The binder covered a broad face of a NOL1/NOP2/sun family protein from Eubacteriales. This surface was built from strands, parts of helices and loops at both ends of the chain, and it mixed aromatic side chains with scattered charges. The binder was a 69-residue minibinder, with two helices joined by a loop.

Target sequence: MALKKEEYPAVIDFQPEDERAVRYLKGETIAVSSEEEASLDSRFSWILVCTGGFPLGWAKRLKGSLKNKYYPGWRWQ

Starting binder sequence: SKELIKKIEKLAKEYAKEENREANYLEKELKAAGLSPKTIKKIKKLFRKLMRKQFKRMVKIMLALAAND

Structure prediction before any mutation:
Amino acid sequence: MALKKEEYPAVIDFQPEDERAVRYLKGETIAVSSEEEASLDSRFSWILVCTGGFPLGWAKRLKGSLKNKYYPGWRWQ
Amino acid sequence: SKELIKKIEKLAKEYAKEENREANYLEKELKAAGLSPKTIKKIKKLFRKLMRKQFKRMVKIMLALAAND
């Protein structure tokens, strides 16, 4: 139990059934809606990704997406 | 294979260096946002913990893909 996300302002918390949580764990870059993007504190480049209140990891903010910066798939280009 | 293991070790060193750089950038953003030193320390600790878990997951995926070749 480490709900430290309340201390960090730029958090996206996926519903447990949202498939993006599993895709994030697999290293995929995740699309986010305009509304989701606007809700993230613009001062921060790193977004804390959660599901059901549990922290999964960090993602770098891009326009319209959250990048899994060290995704091994980028070496398959 | 032995080549894959060497590649993973090289990636681990590069990842650790990048993790340190990104933790420093995150700290700068946290200070600019007015967060306390105590809170910054907690957030940096969580940053490093989760980034290391993410690297371990990437390694597991790489090994699984290689085994399916």
């Amino acid at each position: 139990m480490a709900l430290k996300k309340e201390e960090y302002p730029a958090v996206i918390d996926f519903q447990p059934e949202d498939e993006r949580a599993v895709r994030y764990l697999k290293g995929e870059t995740i699309a986010v809606s305009s509304e989701e993007e606007a809700s993230l504190d613009s001062r921060f480049s790193w977004i804390l990704v959660c599901t059901g209140g549990f922290p999964l990891g960090w993602a770098k903010r891009l326009k319209g997406s959250l990048k899994n910066k060290y995704y091994p798939g980028w070496r398959w280009q | 294979s032995k080549e894959l293991i060497k590649k993973i070790e090289k990636l681990a060193k590069e990842y650790a260096k990048e993790e340190n750089r990104e933790a420093n950038y995150l700290e700068k953003e946290l200070k600019a946002a007015g967060l306390s030193p105590k809170t910054i320390k907690k957030i940096k600790k969580l940053f490093r913990k989760l980034m290391r878990k993410q690297f371990k997951r990437m390694v597991k995926i790489m090994l699984a893909l290689a085994a399916n070749d």

All structures and outcomes described here were predicted by computation, and none was measured in an experiment.

At the start, the binder's first helix ran past the target's Tyr70, Trp46 and Phe44, while its second helix lay across the target's Trp58 and reached Trp76. Each design made one or two substitutions in the baseline, meaning the best binder found up to that point.

## Design 1: Y25D

Relative to the starting binder, Y25D raised predicted affinity for the target. Neither tyrosine nor aspartate at this first-helix position held a steady contact. Elsewhere, the binder's Met51 gained contact with the target's Trp46, while its Glu22 lost a hydrogen bond to that residue. The contacts offered no clear explanation for the gain. Asp25 was carried forward.

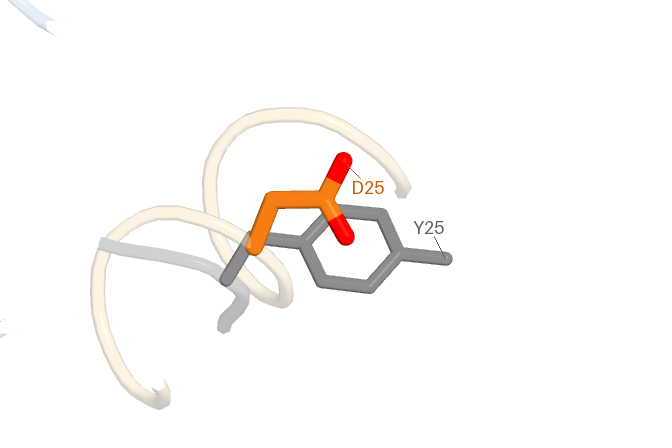
Y25D, with the old side chain in gray and the new in orange; target residues are blue in the close-ups, but none was near enough to draw here. In every panel, a dashed line is a polar contact in that particular model; some don't hold up in repeat predictions, and the text doesn't count them.

## Design 2: E22Y and K42R

Following E22Y and K42R, the target was predicted to be bound less well than by the baseline. In the first helix, Tyr22 still touched the target's Trp46 and Lys69 but could not make glutamate's salt bridge to Lys69. In the second, Arg42 kept the salt bridge to the target's Glu7 but lost lysine's packing against Leu3 and Glu7. Either loss could have mattered, and the pair was discarded.

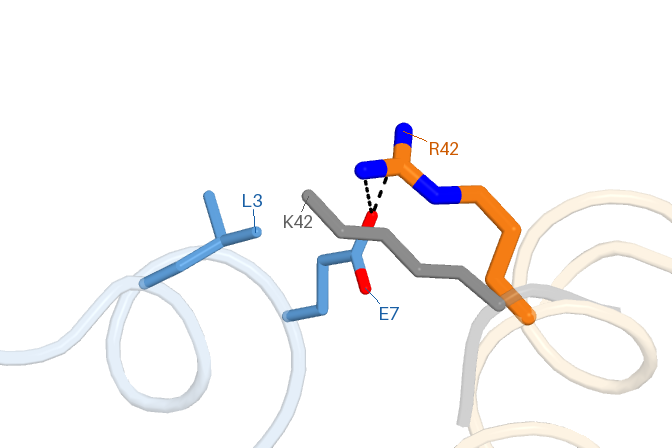
K42R beside the target's Leu3 and Glu7.

## Design 3: K53R

Modelled binding after K53R was about the same. The second-helix lysine had no steady partner, and arginine only grazed the target's Pro55. Exchanging positive side chains at the margin apparently added little, so Lys53 stayed.

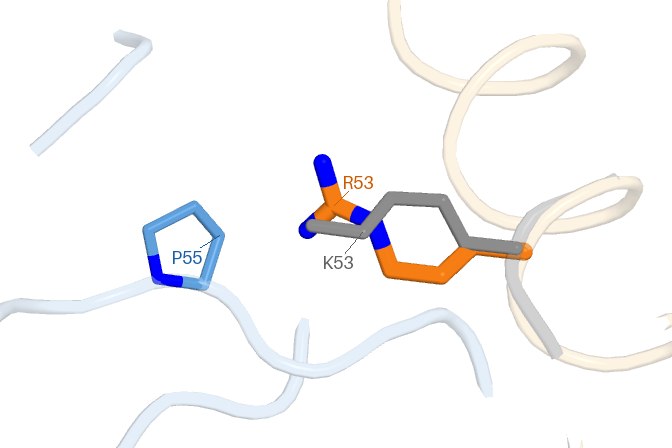
K53R near the target's Pro55.

## Design 4: K10R

The K10R variant's predicted affinity seemed close to that of the baseline. Neither side chain engaged the target steadily from this first-helix position, and the charge was unchanged. The substitution was not kept.

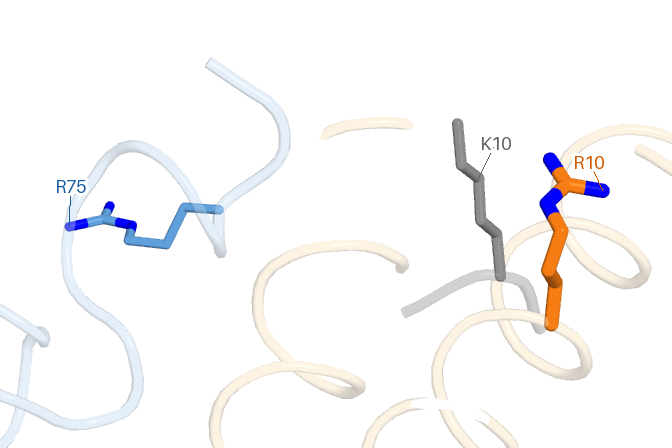
K10R with the target's Arg75.

## Design 5: E14Q

E14Q left computed affinity near the baseline level. It removed a negative charge from the first helix, but neither glutamate nor glutamine had a steady target contact in this setting, so there was presumably little to lose. Glu14 remained.

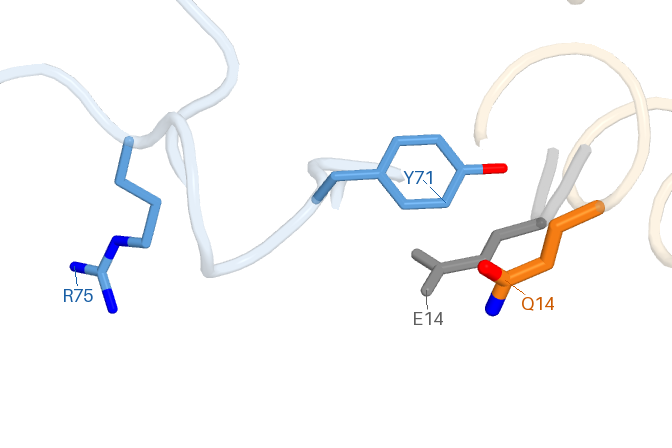
E14Q with the target's Tyr71 and Arg75.

## Design 6: L26I

Following L26I, the target was expected to be bound about as well as by the baseline. In the first helix, leucine had rested against the target's Trp46, and isoleucine reached Trp58 as well. The extra contact brought no clear benefit here, and the baseline stood.

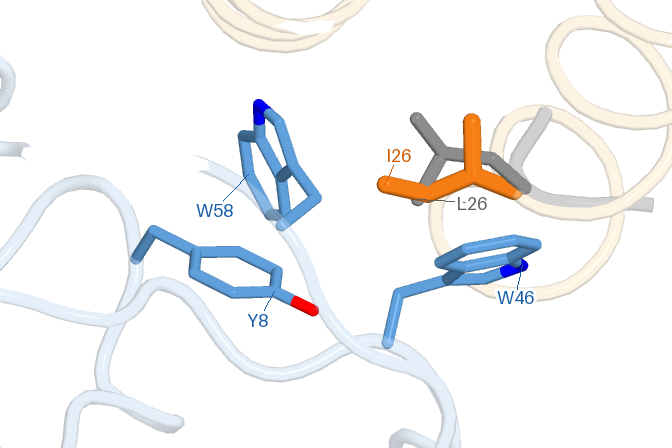
L26I among the target's Tyr8, Trp46 and Trp58.

## Design 7: F47S

Predicted binding after F47S was much weaker. From the second helix, Phe47 had contacted the target's Trp46 and Trp58. Serine touched and hydrogen-bonded to Trp58 but lost Trp46, and the binder's Leu46 and Leu50 also lost their hold on Trp58. A small polar group probably could not replace the nonpolar surface of a ring. Phe47 was retained.

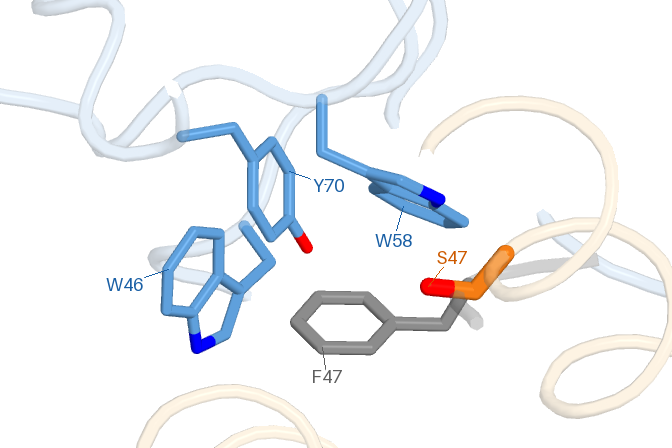
F47S with the target's Trp46, Trp58 and Tyr70.

## Design 8: Y15F and L35F

The variant with Y15F and L35F appeared to have higher predicted affinity than the baseline. In the first helix, Phe15 kept tyrosine's contact with the target's Tyr70 and added Trp74. In the loop, Phe35 settled against the target's Phe44, which leucine had only brushed. The binder's Glu18 also gained contact with the target's Trp74 and a salt bridge to Arg75, although the binder's Arg21 came near that same positive charge.

Both new rings plausibly suited their aromatic neighbors, but this design could not separate their contributions. Both entered the baseline.

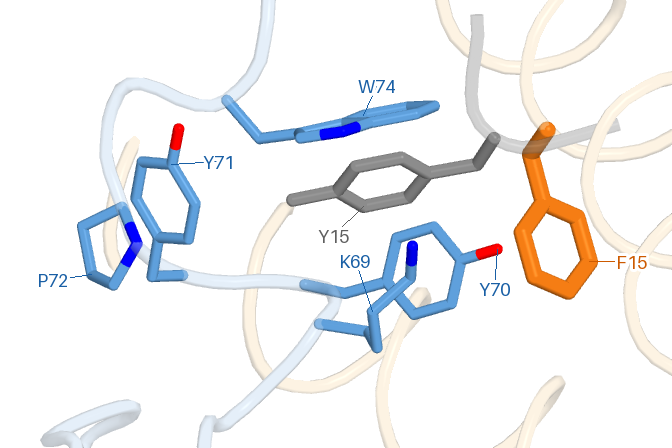
Y15F near the target's Lys69, Tyr70 and Trp74.

## Design 9: L26I

On the updated baseline, L26I raised predicted affinity. Isoleucine kept leucine's contacts with the target's Tyr8 and Trp46 and again added Trp58. This time the neighboring binder residue Asp25 also formed a hydrogen bond to the target's Trp46 and a salt bridge to Lys60. Because the same substitution had been neutral in design 6, its value seemed to depend on the surrounding interface. Ile26 was carried forward.

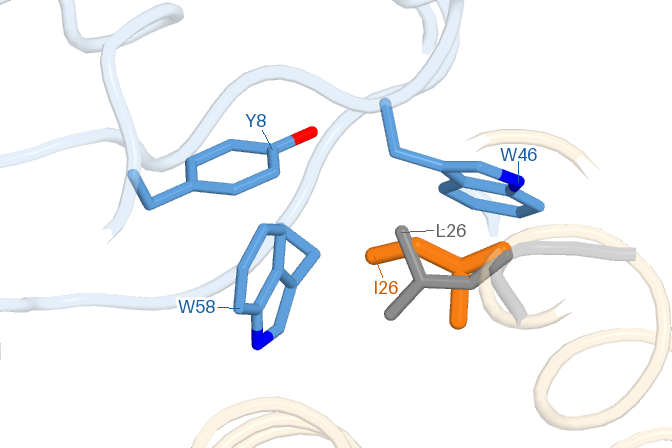
L26I with the target's Tyr8, Trp46 and Trp58.

## Design 10: L46P

Following L46P, the target was predicted to be bound roughly as well as by the baseline. Proline kept leucine's contact with the target's Leu3 but lost Trp58. Proline also tends to disrupt helices, so this tolerance within the second helix was surprising, and the contacts did not explain it. Leu46 stayed.

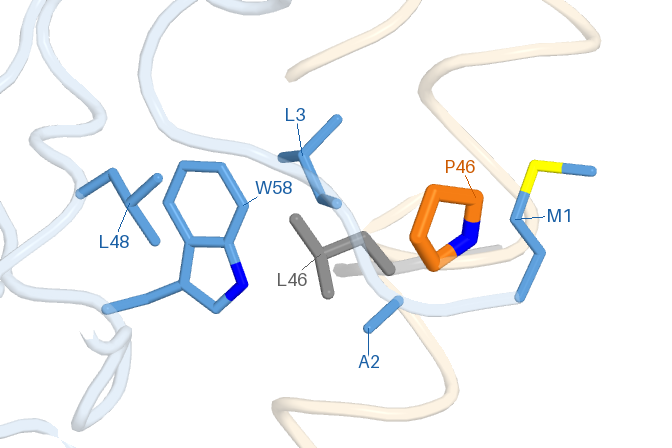
L46P near the target's Leu3, Leu48 and Trp58.

## Design 11: K42R

Computed binding after K42R alone was essentially unchanged. Arginine again preserved the salt bridge to the target's Glu7 while giving up packing against Leu3 and Glu7, so either positive side chain seemed adequate. This pointed toward E22Y as the cost in design 2, though that baseline had been different. Lys42 was kept.

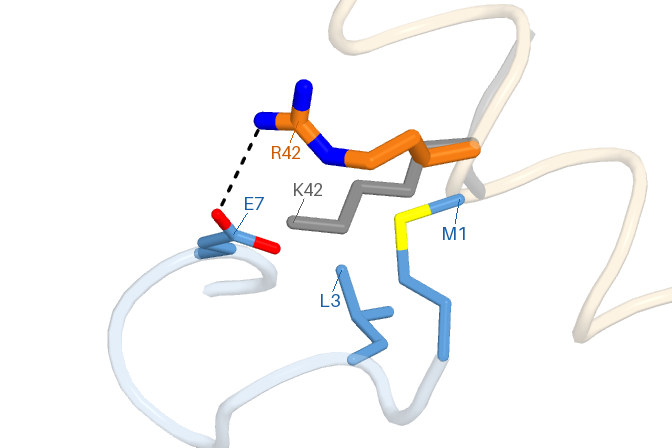
K42R with the target's Met1, Leu3 and Glu7.

## Design 12: D25H and R57T

With D25H and R57T, predicted affinity appeared far lower than that of the baseline. His25 exchanged aspartate's bonds to the target's Trp46 and Lys60 for a hydrogen bond to Ser45. In the second helix, the short Thr57 lost arginine's contact with the target's Leu25 and its hydrogen bond to the Leu56 backbone. Lost charge pairing and lost reach were both plausible causes, and neither substitution was kept.

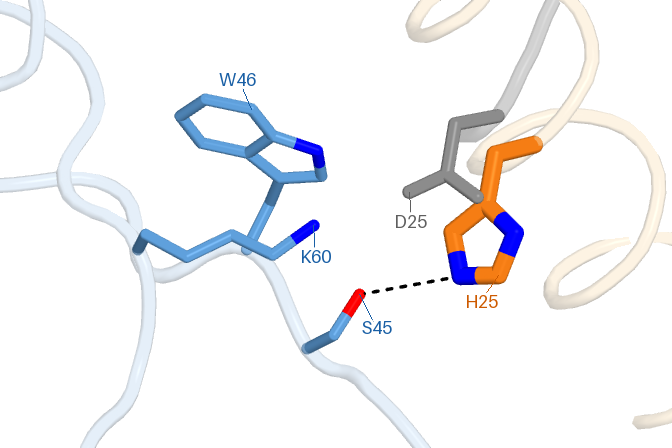
D25H beside the target's Ser45, Trp46 and Lys60.

## Design 13: A33G and Q54E

Together, A33G and Q54E sharply lowered modelled affinity. At the end of the first helix, Gly33 made a backbone hydrogen bond to the target's Arg43 but lacked alanine's packing against Arg43 and Phe44. In the second helix, Glu54 kept glutamine's hydrogen bond to the target's Tyr24 and touched Tyr70, but lost Gly57 and the bond to the Trp58 backbone. Unlike an amide, a carboxylate cannot donate a hydrogen bond, which may have contributed. The effects could not be separated, and the pair was dropped.

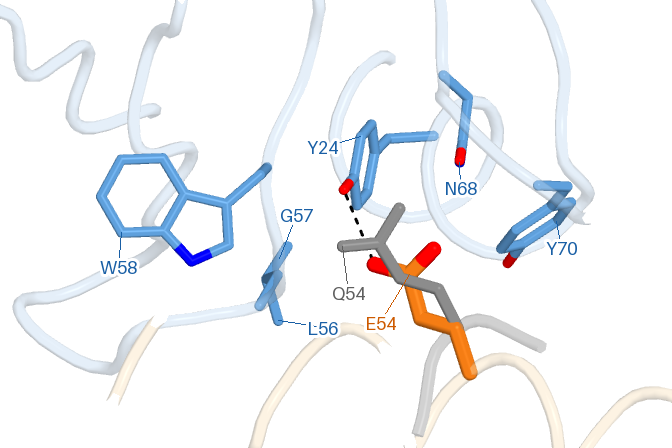
Q54E with the target's Tyr24, Gly57, Trp58 and Tyr70.

## Design 14: Q54Y

Following Q54Y, the target was expected to be bound far less well than by the baseline. Tyrosine touched the target's Tyr70 but gave up glutamine's contacts with Tyr24, Gly57 and the Trp58 backbone. The start of the binder's first helix also lost contact with the target's Trp74 and Trp76. Together with design 13, this suggested a site suited to a neutral amide. Gln54 remained.

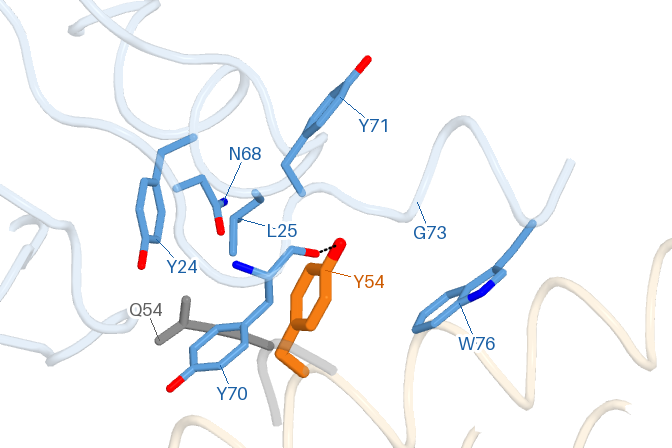
Q54Y near the target's Tyr24, Asn68 and Tyr70.

## Design 15: M62F

Predicted binding after M62F was weaker. Late in the second helix, methionine had touched the target's Pro72 and Trp76, whereas phenylalanine kept only Trp76. The binder's Leu11 and Phe15 also lost contact with the target's Trp74. A rigid ring perhaps fitted this loop less well than a flexible chain, and Met62 stayed.

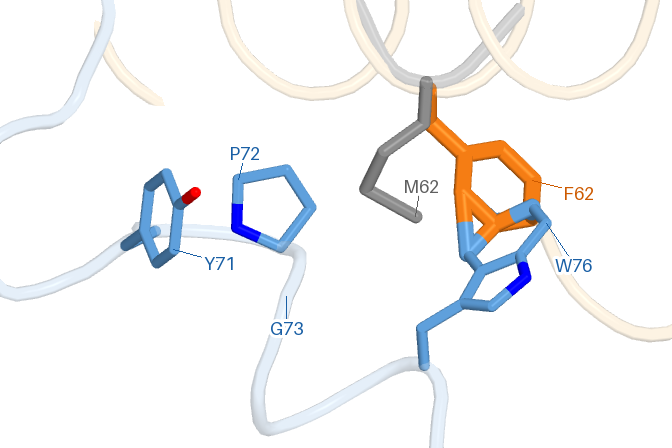
M62F beside the target's Pro72 and Trp76.

## Design 16: F15W and L46F

The variant carrying F15W and L46F seemed to have lower computed affinity than the baseline. Trp15 contacted the target's Lys69 and Tyr70 but lost Trp74. Phe46 kept leucine's partners and spread onto the target's Met1, Ala2, Leu48 and Pro55, while the binder's Leu4 and Lys7 lost the target's Trp76. Wider contact in one place evidently did not ensure a better fit overall. Neither substitution could be singled out, and both were discarded.

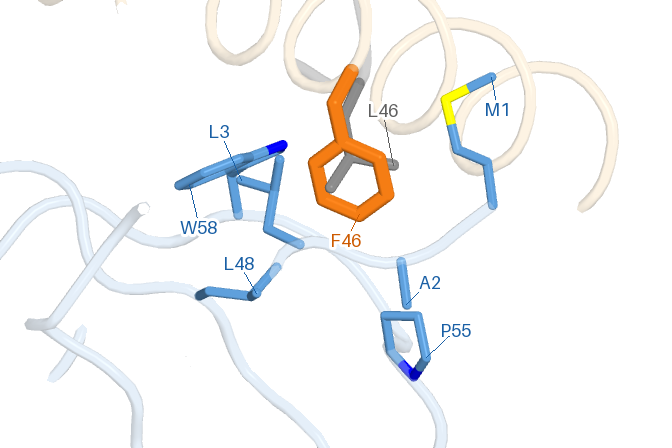
L46F among the target's Met1, Ala2, Leu3, Leu48, Pro55 and Trp58.

## Design 17: F15Y and K42R

F15Y with K42R lowered predicted affinity. Tyr15 lost phenylalanine's contacts with the target's Tyr70 and Trp74 and only skimmed Lys69, while Arg42 kept the salt bridge to the target's Glu7. Since K42R alone had been neutral on this baseline, F15Y was the likely cause. Tyrosine and tryptophan are both larger and more polar than phenylalanine, which may explain why neither engaged Trp74. The baseline was unchanged.

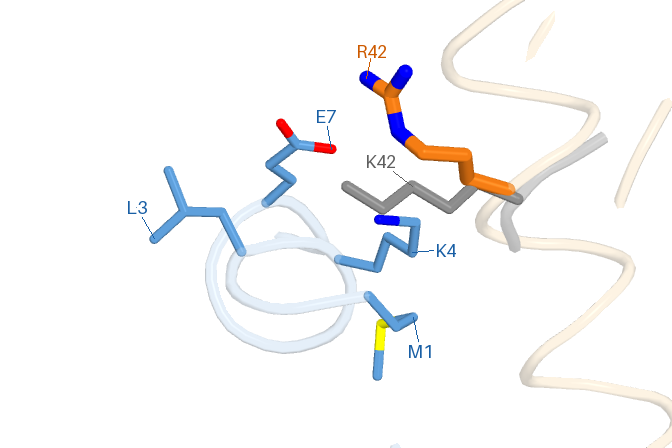
K42R near the target's Met1, Leu3, Lys4 and Glu7.

## Design 18: E14N

Following E14N, the target was predicted to be bound less well than by the baseline. By now Glu14 lay against the target's Trp74 and formed a salt bridge with Arg75, whereas the shorter, neutral asparagine made no steady contact. Removing the charge had been harmless in design 5, probably because that bridge had not yet formed. Glu14 was retained.

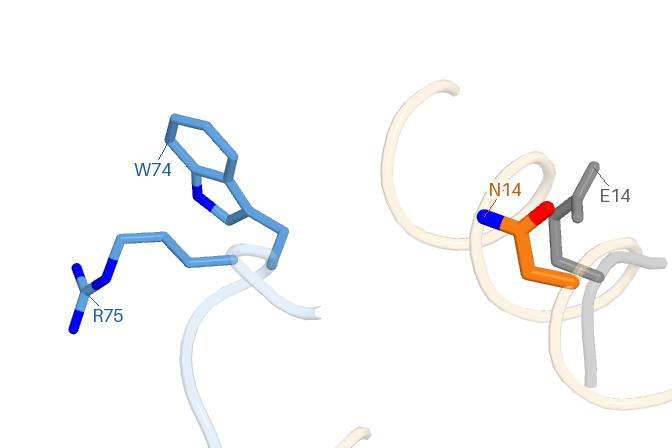
E14N with the target's Trp74 and Arg75.

## Design 19: L11F

Modelled binding after L11F was weaker. In the first helix, leucine had nestled against the target's Trp74, Arg75 and Trp76. Phenylalanine kept Trp76 and reached Pro72 but lost the others, and the binder's Phe15 and Glu18 lost Trp74 too. The larger ring probably disturbed the fit along this loop, so Leu11 stayed.

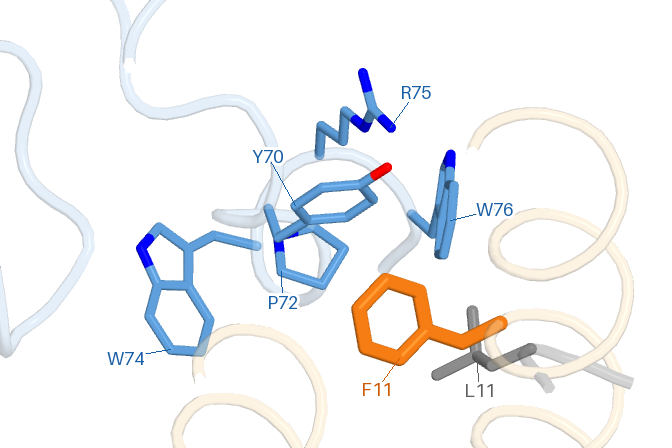
L11F near the target's Pro72, Trp74, Arg75 and Trp76.

## What the target wanted from a binder

The best binder was design 9, which carried Y15F, Y25D, L26I and L35F. Its interface was predicted with confidence, and its computed binding was far better than that of the starting binder.

Final binder sequence: SKELIKKIEKLAKEFAKEENREANDIEKELKAAGFSPKTIKKIKKLFRKLMRKQFKRMVKIMLALAAND

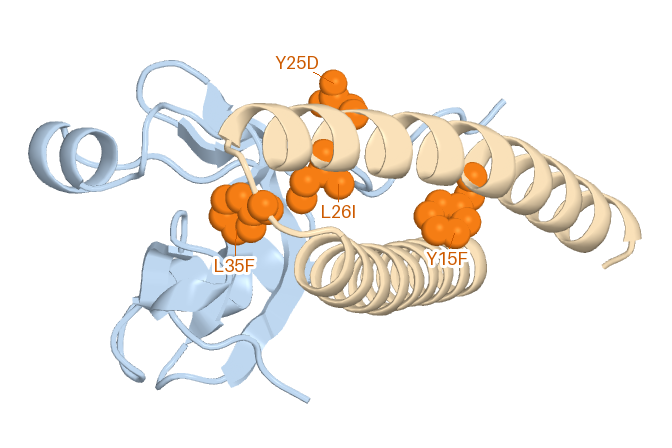
The final complex, with the target in pale blue, the binder in pale orange and side chains that differ from the start as orange spheres.

The predictions favored nonpolar side chains of the appropriate size against the target's aromatic patches. The binder's Phe47 and Ile26 covered the target's Trp46 and Trp58, and its Leu11, Phe15 and Met62 fitted along the target loop from Tyr70 to Trp76. The binder's Phe35 met the target's Phe44, though it was never tested alone.

Among polar residues, the predictions favored a neutral amide at binder position 54 and acidic side chains at 14, 22 and 25, facing the target's Arg75, Lys69 and Lys60 respectively. Support for Glu22, for the Asp25 salt bridge and for the long reach of the binder's Arg57 was less direct, because they were replaced only in paired substitutions. Lysine and arginine served about equally at binder positions 10, 42 and 53.

The predictions argued against a small polar residue at binder position 47, against replacing Gln54 or removing paired charges, and against bulkier rings at 11, 15 and 62. Each of those rings came with lost contact to the target's Trp74, so the models favored preserving the fit along that loop over adding bulk.